# Mutating a nanobody against a bacterial PII-like signaling protein

The target was a bacterial PII-like signaling protein: MRVQGKGKLIKIYISESHKYKSKPLHHVIVERAKKEDMAGITVYRGIEGFGMDHHIHSTHILTLSDDLPLVLEIVDAAEKIDHFLCCLDELMKEGLVMIVDDVNIIKYLK

The starting nanobody, numbered sequentially along its chain, was: QVQLQESGGGLVQAGGSLRLSCAASGSISDARGVGWYRQAPGKQREFVAISGKETTTYAGSVKGRFTISRDNAKNTVYLQMNSLEPEDTAVYYCNVVIDVLSYWGQGTQVTVSA

This is the structural model for those sequences.
Amino acid sequence: MRVQGKGKLIKIYISESHKYKSKPLHHVIVERAKKEDMAGITVYRGIEGFGMDHHIHSTHILTLSDDLPLVLEIVDAAEKIDHFLCCLDELMKEGLVMIVDDVNIIKYLK
Amino acid sequence: QVQLQESGGGLVQAGGSLRLSCAASGSISDARGVGWYRQAPGKQREFVAISGKETTTYAGSVKGRFTISRDNAKNTVYLQMNSLEPEDTAVYYCNVVIDVLSYWGQGTQVTVSA
Repeated sequence: MRVQGKGKLIKIYISESHKYKSKPLHHVIVERAKKEDMAGITVYRGIEGFGMDHHIHSTHILTLSDDLPLVLEIVDAAEKIDHFLCCLDELMKEGLVMIVDDVNIIKYLK
Repeated sequence: QVQLQESGGGLVQAGGSLRLSCAASGSISDARGVGWYRQAPGKQREFVAISGKETTTYAGSVKGRFTISRDNAKNTVYLQMNSLEPEDTAVYYCNVVIDVLSYWGQGTQVTVSA
């Protein structure tokens, strides 16, 4: 059985070194998404990339670099995403958030 | 499918109070969010309040004056509006999110006279 709706996708681009009140920022964001009862969240670790600091961060350099890019991804109803963006304003000091409107969502149920 | 029906709107003088109700045709106990939005003439619909299982958030313009609540046994969402101002004049809409589905009511008019 499946349900179908429209919503939004967000991707949150940060790094492993980003913190919020001395805690890893990605973990704080995951905990907040759980507290707000978001539909789900996934954290991806990049193997190479750079941002506004223009320094390339890569696993290719013999594991000496541990500040890899992270991307957090959430898909949910538009109202939940809009609310969560306000939550992110409290947590984010740097990084970027990509917002994709008008996403079709299909969820499969047992 | 869940149907939502708002009630309790009307005309009130500035400084007054109103209580809006939103009756749902089905269970809202599993809702991932219940909320209120409003739309004034010629403006975009704006967020007023949302209540989840652990958090409740208000728009800054209504914080301290409005209170959202719900009664899961009655499948009803409420908005208590105190210290009303003419700027609160709008059509108020109830919203409920169940799983990934968003449900809306038809709206109830609130008019606050100076």

All structures and outcomes here were predicted by computation, and none was measured in an experiment.

1. The first trial made N95F and V97F in the nanobody, whose Asn95 lay against target Glu79 and Val97 against target Ala77 and Lys80. The variant was predicted to bind far worse than the starting design and was dropped. No reliable complex emerged, perhaps because two aromatic rings could not fit where smaller side chains already met the target.

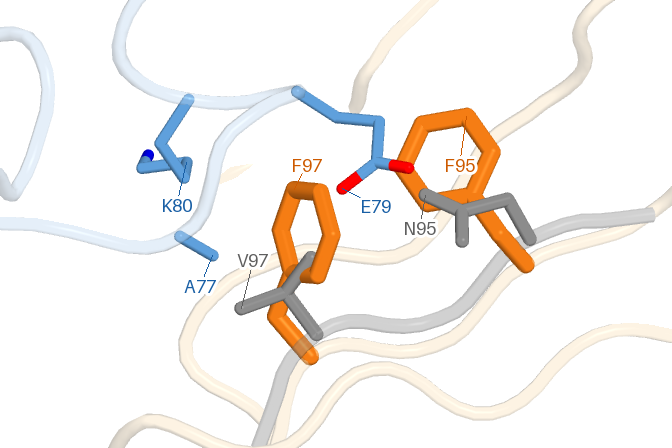
N95F and V97F are shown with old side chains in gray, new ones in orange, and target Ala77, Glu79 and Lys80 in blue. Only one of the repeated predictions is pictured each time, with dashes for its possible hydrogen bonds; the text goes by what most predictions agree on, which may be fewer bonds.

2. E54K and S102L replaced Glu54, which grazed target Lys35, and Ser102, which hydrogen-bonded to target Glu79. The prediction was a poorer binder than the starting design. Lys54 moved against target Lys35, while Leu102 only brushed target Ala78 and Glu79. The lost hydrogen bond or the neighboring positive charges may have outweighed bonds gained elsewhere.

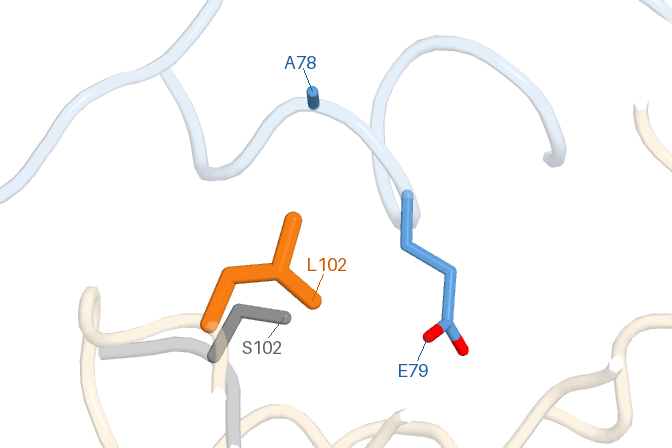
S102L is shown beside target Ala78 and Glu79.

3. G33A and T55A altered Gly33, which had no steady partner, and Thr55, which touched target Lys35 and hydrogen-bonded to target Glu36. Computed affinity came out far lower than for the starting design. The variant could not be placed with confidence; possible causes were the missing hydroxyl at position 33's partner site, residue 55, and crowding by the methyl group of Ala33.

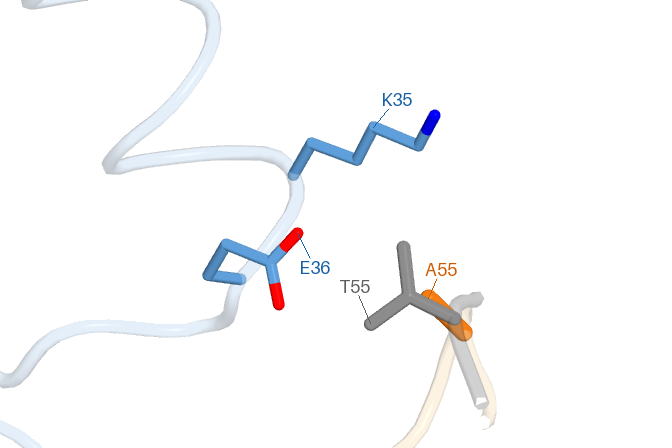
T55A is shown with target Lys35 and Glu36.

4. R32W and I50N came next. The nanobody's Arg32, in CDR1, formed a salt bridge with target Asp76 and a hydrogen bond to the target Asp37 backbone, while Ile50 rested on target His83. In silico, the pair lowered affinity relative to the starting design. Trp32 spread over target Asp37, Glu79, Lys80 and His83, but Asn50 found no steady partner and Thr55 lost its contacts. The added packing apparently could not cover these losses and the missing bridge to target Asp76.

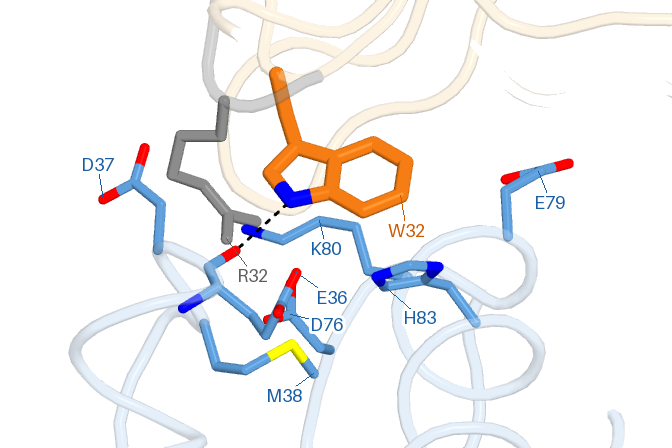
R32W is shown among target Glu36, Asp37, Asp76, Glu79, Lys80 and His83.

5. This trial examined I50V and N95G, shortening the side chains that met target His83 and Glu79, respectively. Predicted binding was greatly diminished, leaving the starting design as the best design so far. No dependable pose was found. The mutations may have left gaps in the interface, and glycine may have loosened the base of CDR3.

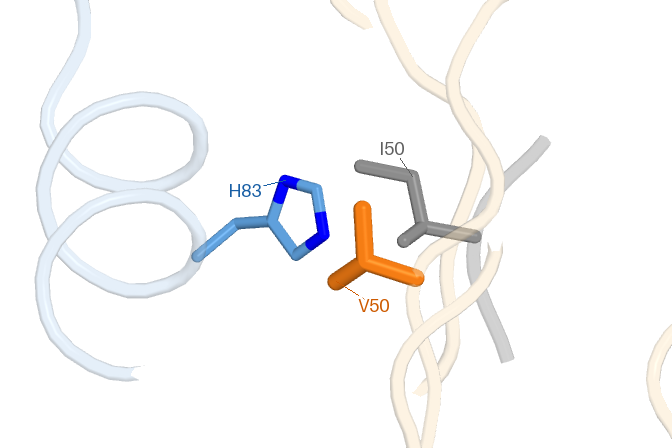
I50V is shown next to target His83.

6. E54S and S102D changed Glu54, marginally in touch with target Lys35, and Ser102, hydrogen-bonded to target Glu79. The variant was predicted to bind better and became the best design so far. Ser54 lay against target Lys35 and made a backbone hydrogen bond with target Glu36. Asp102 nestled against target Ala77 and Ala78 and hydrogen-bonded to the backbone of target Ala78 and Glu79. These two residues begin a helix, where exposed amide groups suit an aspartate, although the gain could equally have come from Ser54.

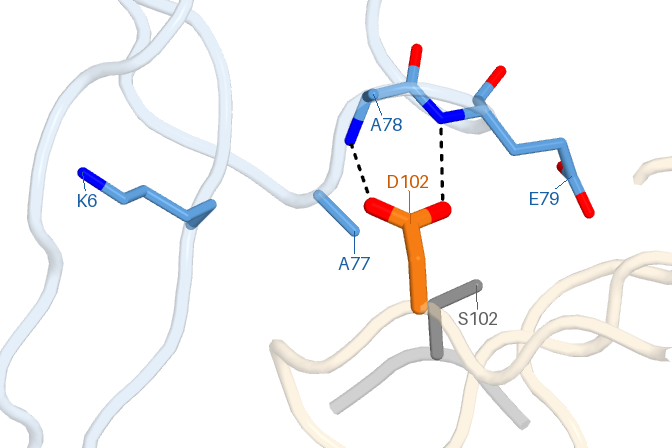
S102D is shown with target Lys6, Ala77, Ala78 and Glu79.

7. G52K and L101F enlarged two lightly engaged residues: Gly52, near target Glu36 and His83, and Leu101, near target Gln4, Gly5 and Ala77. The result was expected to be a far poorer binder than the best design so far. Its placement was uncertain, so no new contacts explained the loss. Position 52 may have lacked room for lysine.

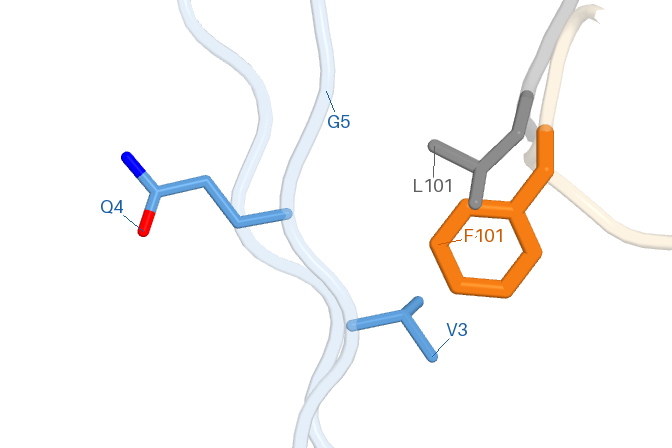
L101F is laid onto the earlier design's pose beside target Val3, Gln4 and Gly5.

8. L101S and D102P replaced Leu101, which skimmed target Gln4, and Asp102, which bonded to the backbone of target Ala78 and Glu79. Modelled affinity turned out lower, and neither was kept. Ser101 gained a hydrogen bond to the target Gln4 backbone, but Pro102 merely leaned on target Glu79. A plausible cause was that proline's side chain cannot accept hydrogen bonds from the helix end.

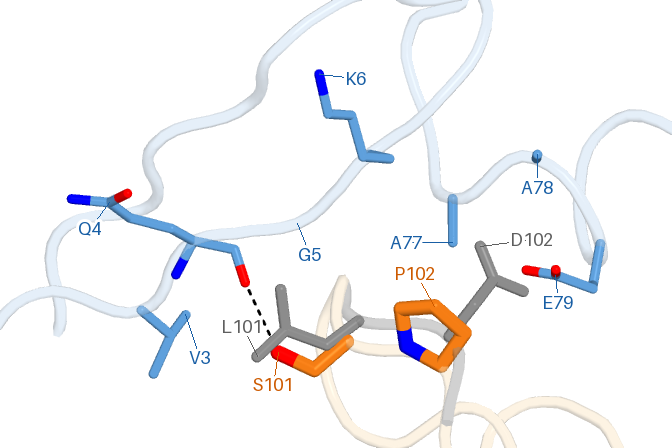
L101S and D102P are shown with target Gln4, Ala77, Ala78 and Glu79.

9. T55S and T57V altered CDR2, where Thr55 now hydrogen-bonded to target Glu36 and His83, and Thr57 touched target His83 and Cys86. In silico, the pair raised affinity, and both were carried forward. Ser55 kept those bonds and added one to the target's Arg32, Val57 kept the same neighbors, and Ser54 gained a bond to target Glu36. Serine may have positioned its hydroxyl more freely, or valine may have better suited a site used for packing.

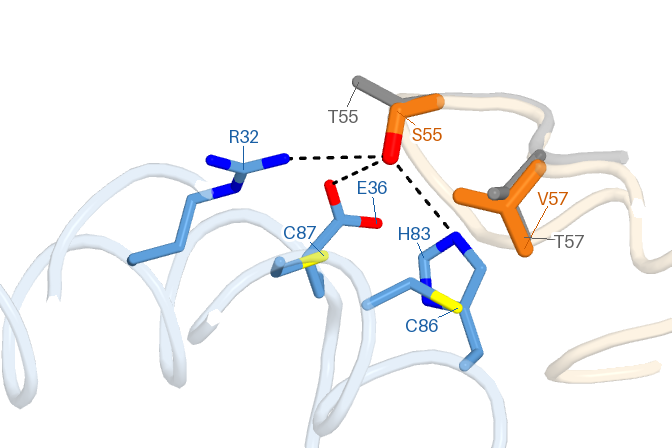
T55S and T57V are shown with target Arg32, Glu36, His83, Cys86 and Cys87.

10. This trial examined S54A and V100I. Ser54 touched target Lys35 and hydrogen-bonded to target Glu36, while Val100 rested on target Lys107. Predicted binding was enhanced, making this the best design so far. Ala54 gave up the side-chain hydrogen bond but kept the backbone one. Ile100 reached target Asp76 and Ile105 as well as Lys107, and Leu101 met target Val3. The wider packing along the target's strands probably helped, though neither mutation was tested alone.

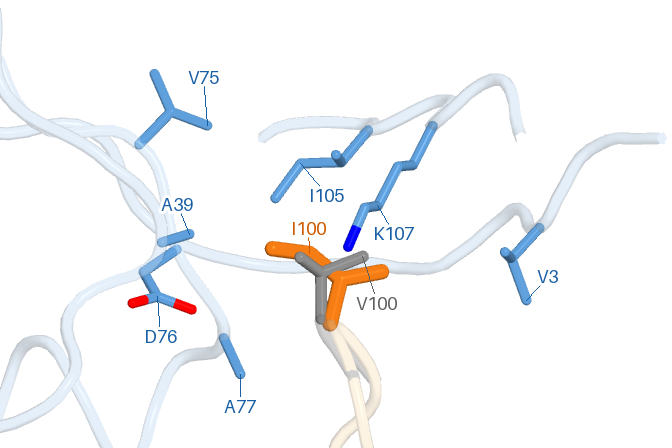
V100I is shown among target Val3, Asp76, Ile105 and Lys107.

11. R32Q and S55T replaced the nanobody's Arg32, now salt-bridged to target Asp37 and Asp76, and Ser55, bonded to target Arg32, Glu36 and His83. The variant was predicted to bind far worse and was set aside. Thr55 retained serine's partners, whereas Gln32 contacted only target Lys80. Losing the positive charge between two aspartates was the likelier cause.

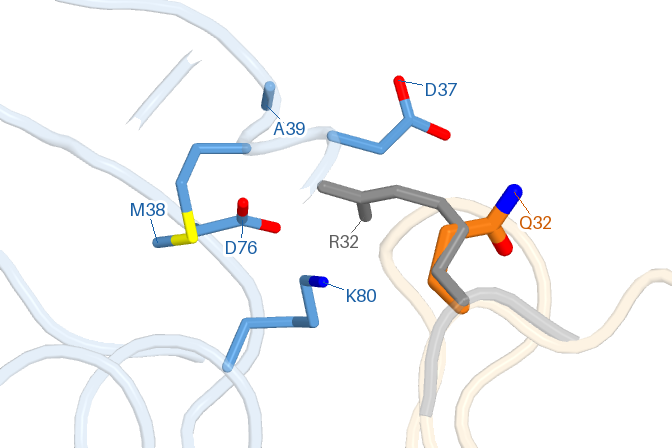
R32Q is shown with target Asp37, Ala39, Asp76 and Lys80.

12. R32K and I50L exchanged the arginine bridging target Asp37 and Asp76 and the isoleucine lying across target Glu79, Asp82 and His83. The prediction was a poorer binder than the best design so far. Lys32 formed a salt bridge only with target Asp76, and Leu50 lost target Glu79, as did the nanobody backbone at Val34 and Gly35. Arginine's forked tip and isoleucine's branching may each have supplied a fit that similar chemistry alone could not.

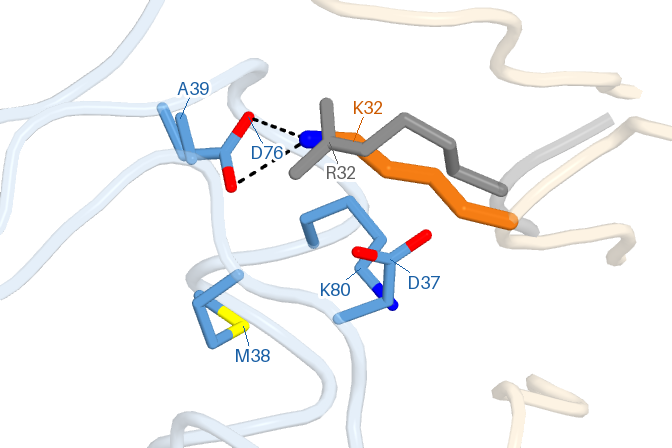
R32K is shown beside target Asp37, Ala39, Asp76 and Lys80.

13. V34F and N95R changed two neighbors of target Glu79, which Val34 bonded through its backbone and Asn95 pressed against. Computed affinity came out far lower, and both were discarded. Phe34 kept its bond and Arg95 formed a salt bridge with target Asp82, but Tyr37 lost that aspartate and Gly35 lost target Glu79. The added bulk probably disturbed more than the new bridge repaid.

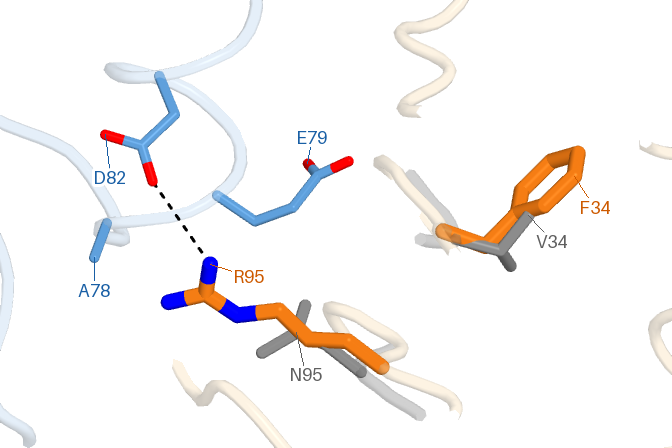
V34F and N95R are shown with target Ala78, Glu79 and Asp82.

14. G33K and G52Y put large side chains on Gly33, which brushed target Glu79 and Lys80, and Gly52, which brushed target Glu36 and His83. In silico, affinity fell far below that of the best design so far. No convincing complex formed. The glycines may have allowed a close approach, or loop shapes that other residues disfavor.

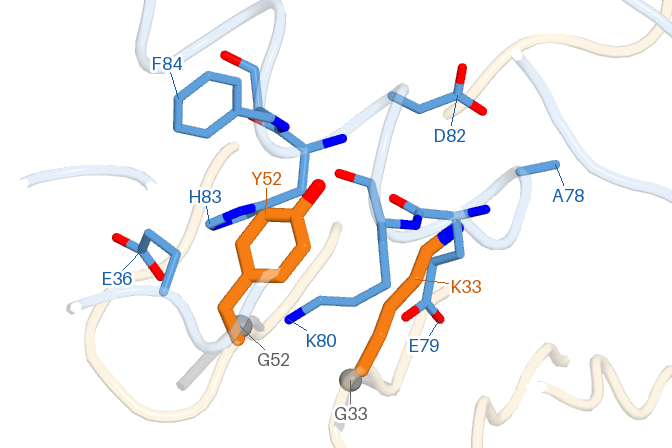
G33K and G52Y are laid onto the earlier design's pose near target Glu36, Glu79, Lys80 and His83.

15. This trial examined S55T and D102S. Ser55 bonded to target Arg32, Glu36 and His83, and Asp102 to the backbone of target Ala78 and Glu79. Predicted binding was essentially unaffected, so the best design so far stood. Thr55 kept those partners, Ser102 hydrogen-bonded to target Glu79, and gains elsewhere seemed to offset losses. Either small polar residue appeared workable at each site.

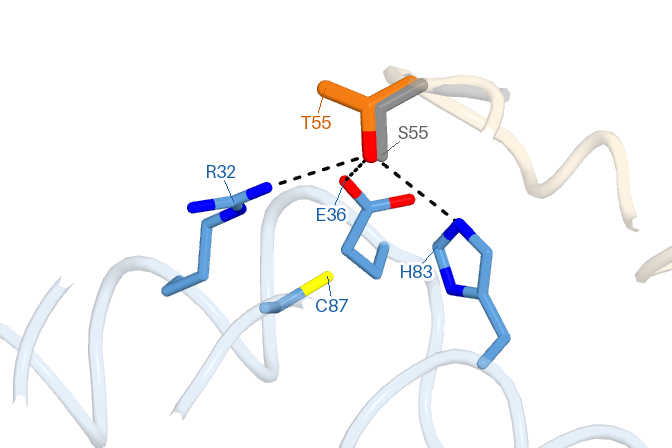
S55T is shown with target Arg32, Glu36, His83 and Cys87.

16. G52Q and V97W enlarged Gly52, just within reach of target Glu36 and His83, and Val97, seated against target Ala77, Glu79 and Lys80. The variant was predicted to bind far worse and was not kept. It yielded no trustworthy pose, which again suggested crowding at one or both sites.

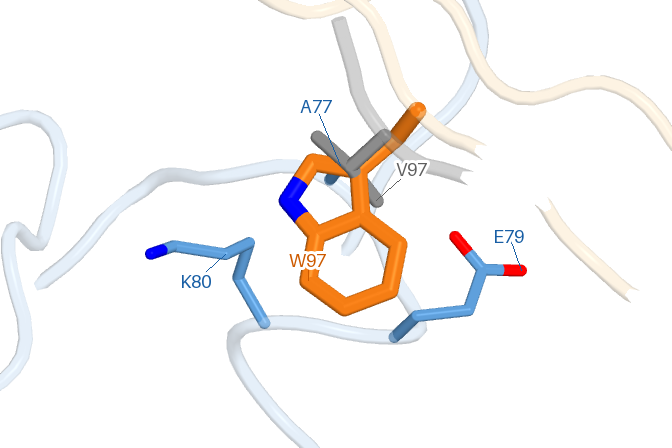
V97W is shown with target Ala77, Glu79 and Lys80.

The best design overall came from trial 10 and carried E54A, T55S, T57V, V100I and S102D. It had a confidently modelled interface and was predicted to bind far better than the starting nanobody.

Its sequence was: QVQLQESGGGLVQAGGSLRLSCAASGSISDARGVGWYRQAPGKQREFVAISGKASTVYAGSVKGRFTISRDNAKNTVYLQMNSLEPEDTAVYYCNVVIDILDYWGQGTQVTVSA

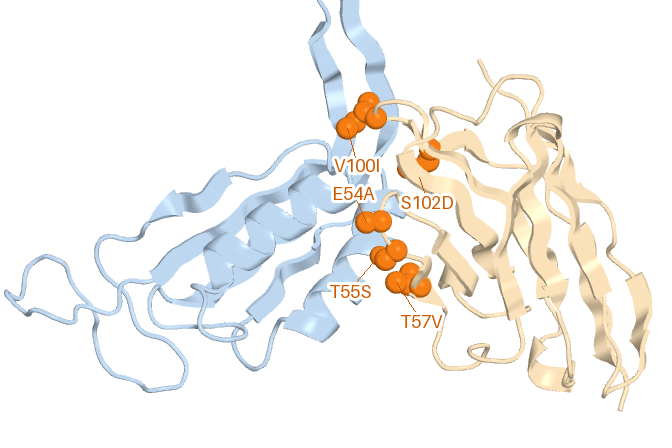
The whole final complex shows the target in pale blue and the nanobody in pale orange, with side chains that differ from the start as orange spheres.

The predictions favored a binder with arginine at position 32, spanning target Asp37 and Asp76, and with Tyr37, Ile50, Asn95 and Val97 fitted against the target helix from Ala78 to Cys87. They favored a small hydroxyl side chain at binder position 55, between target Glu36 and His83, and aspartate or serine at 102, where that helix begins. A small residue at 54, valine at 57 and isoleucine at 100 accompanied the gains, while the binder's Asp99 paired with target Lys107.

Because mutations came in pairs, individual preferences remained inferences. The predictions argued against replacing the binder's Arg32, Gly33 or Gly52, adding bulk at 34, 95 or 97, shortening 50 and 95 together, and removing the side-chain hydrogen bonds at 55 or 102.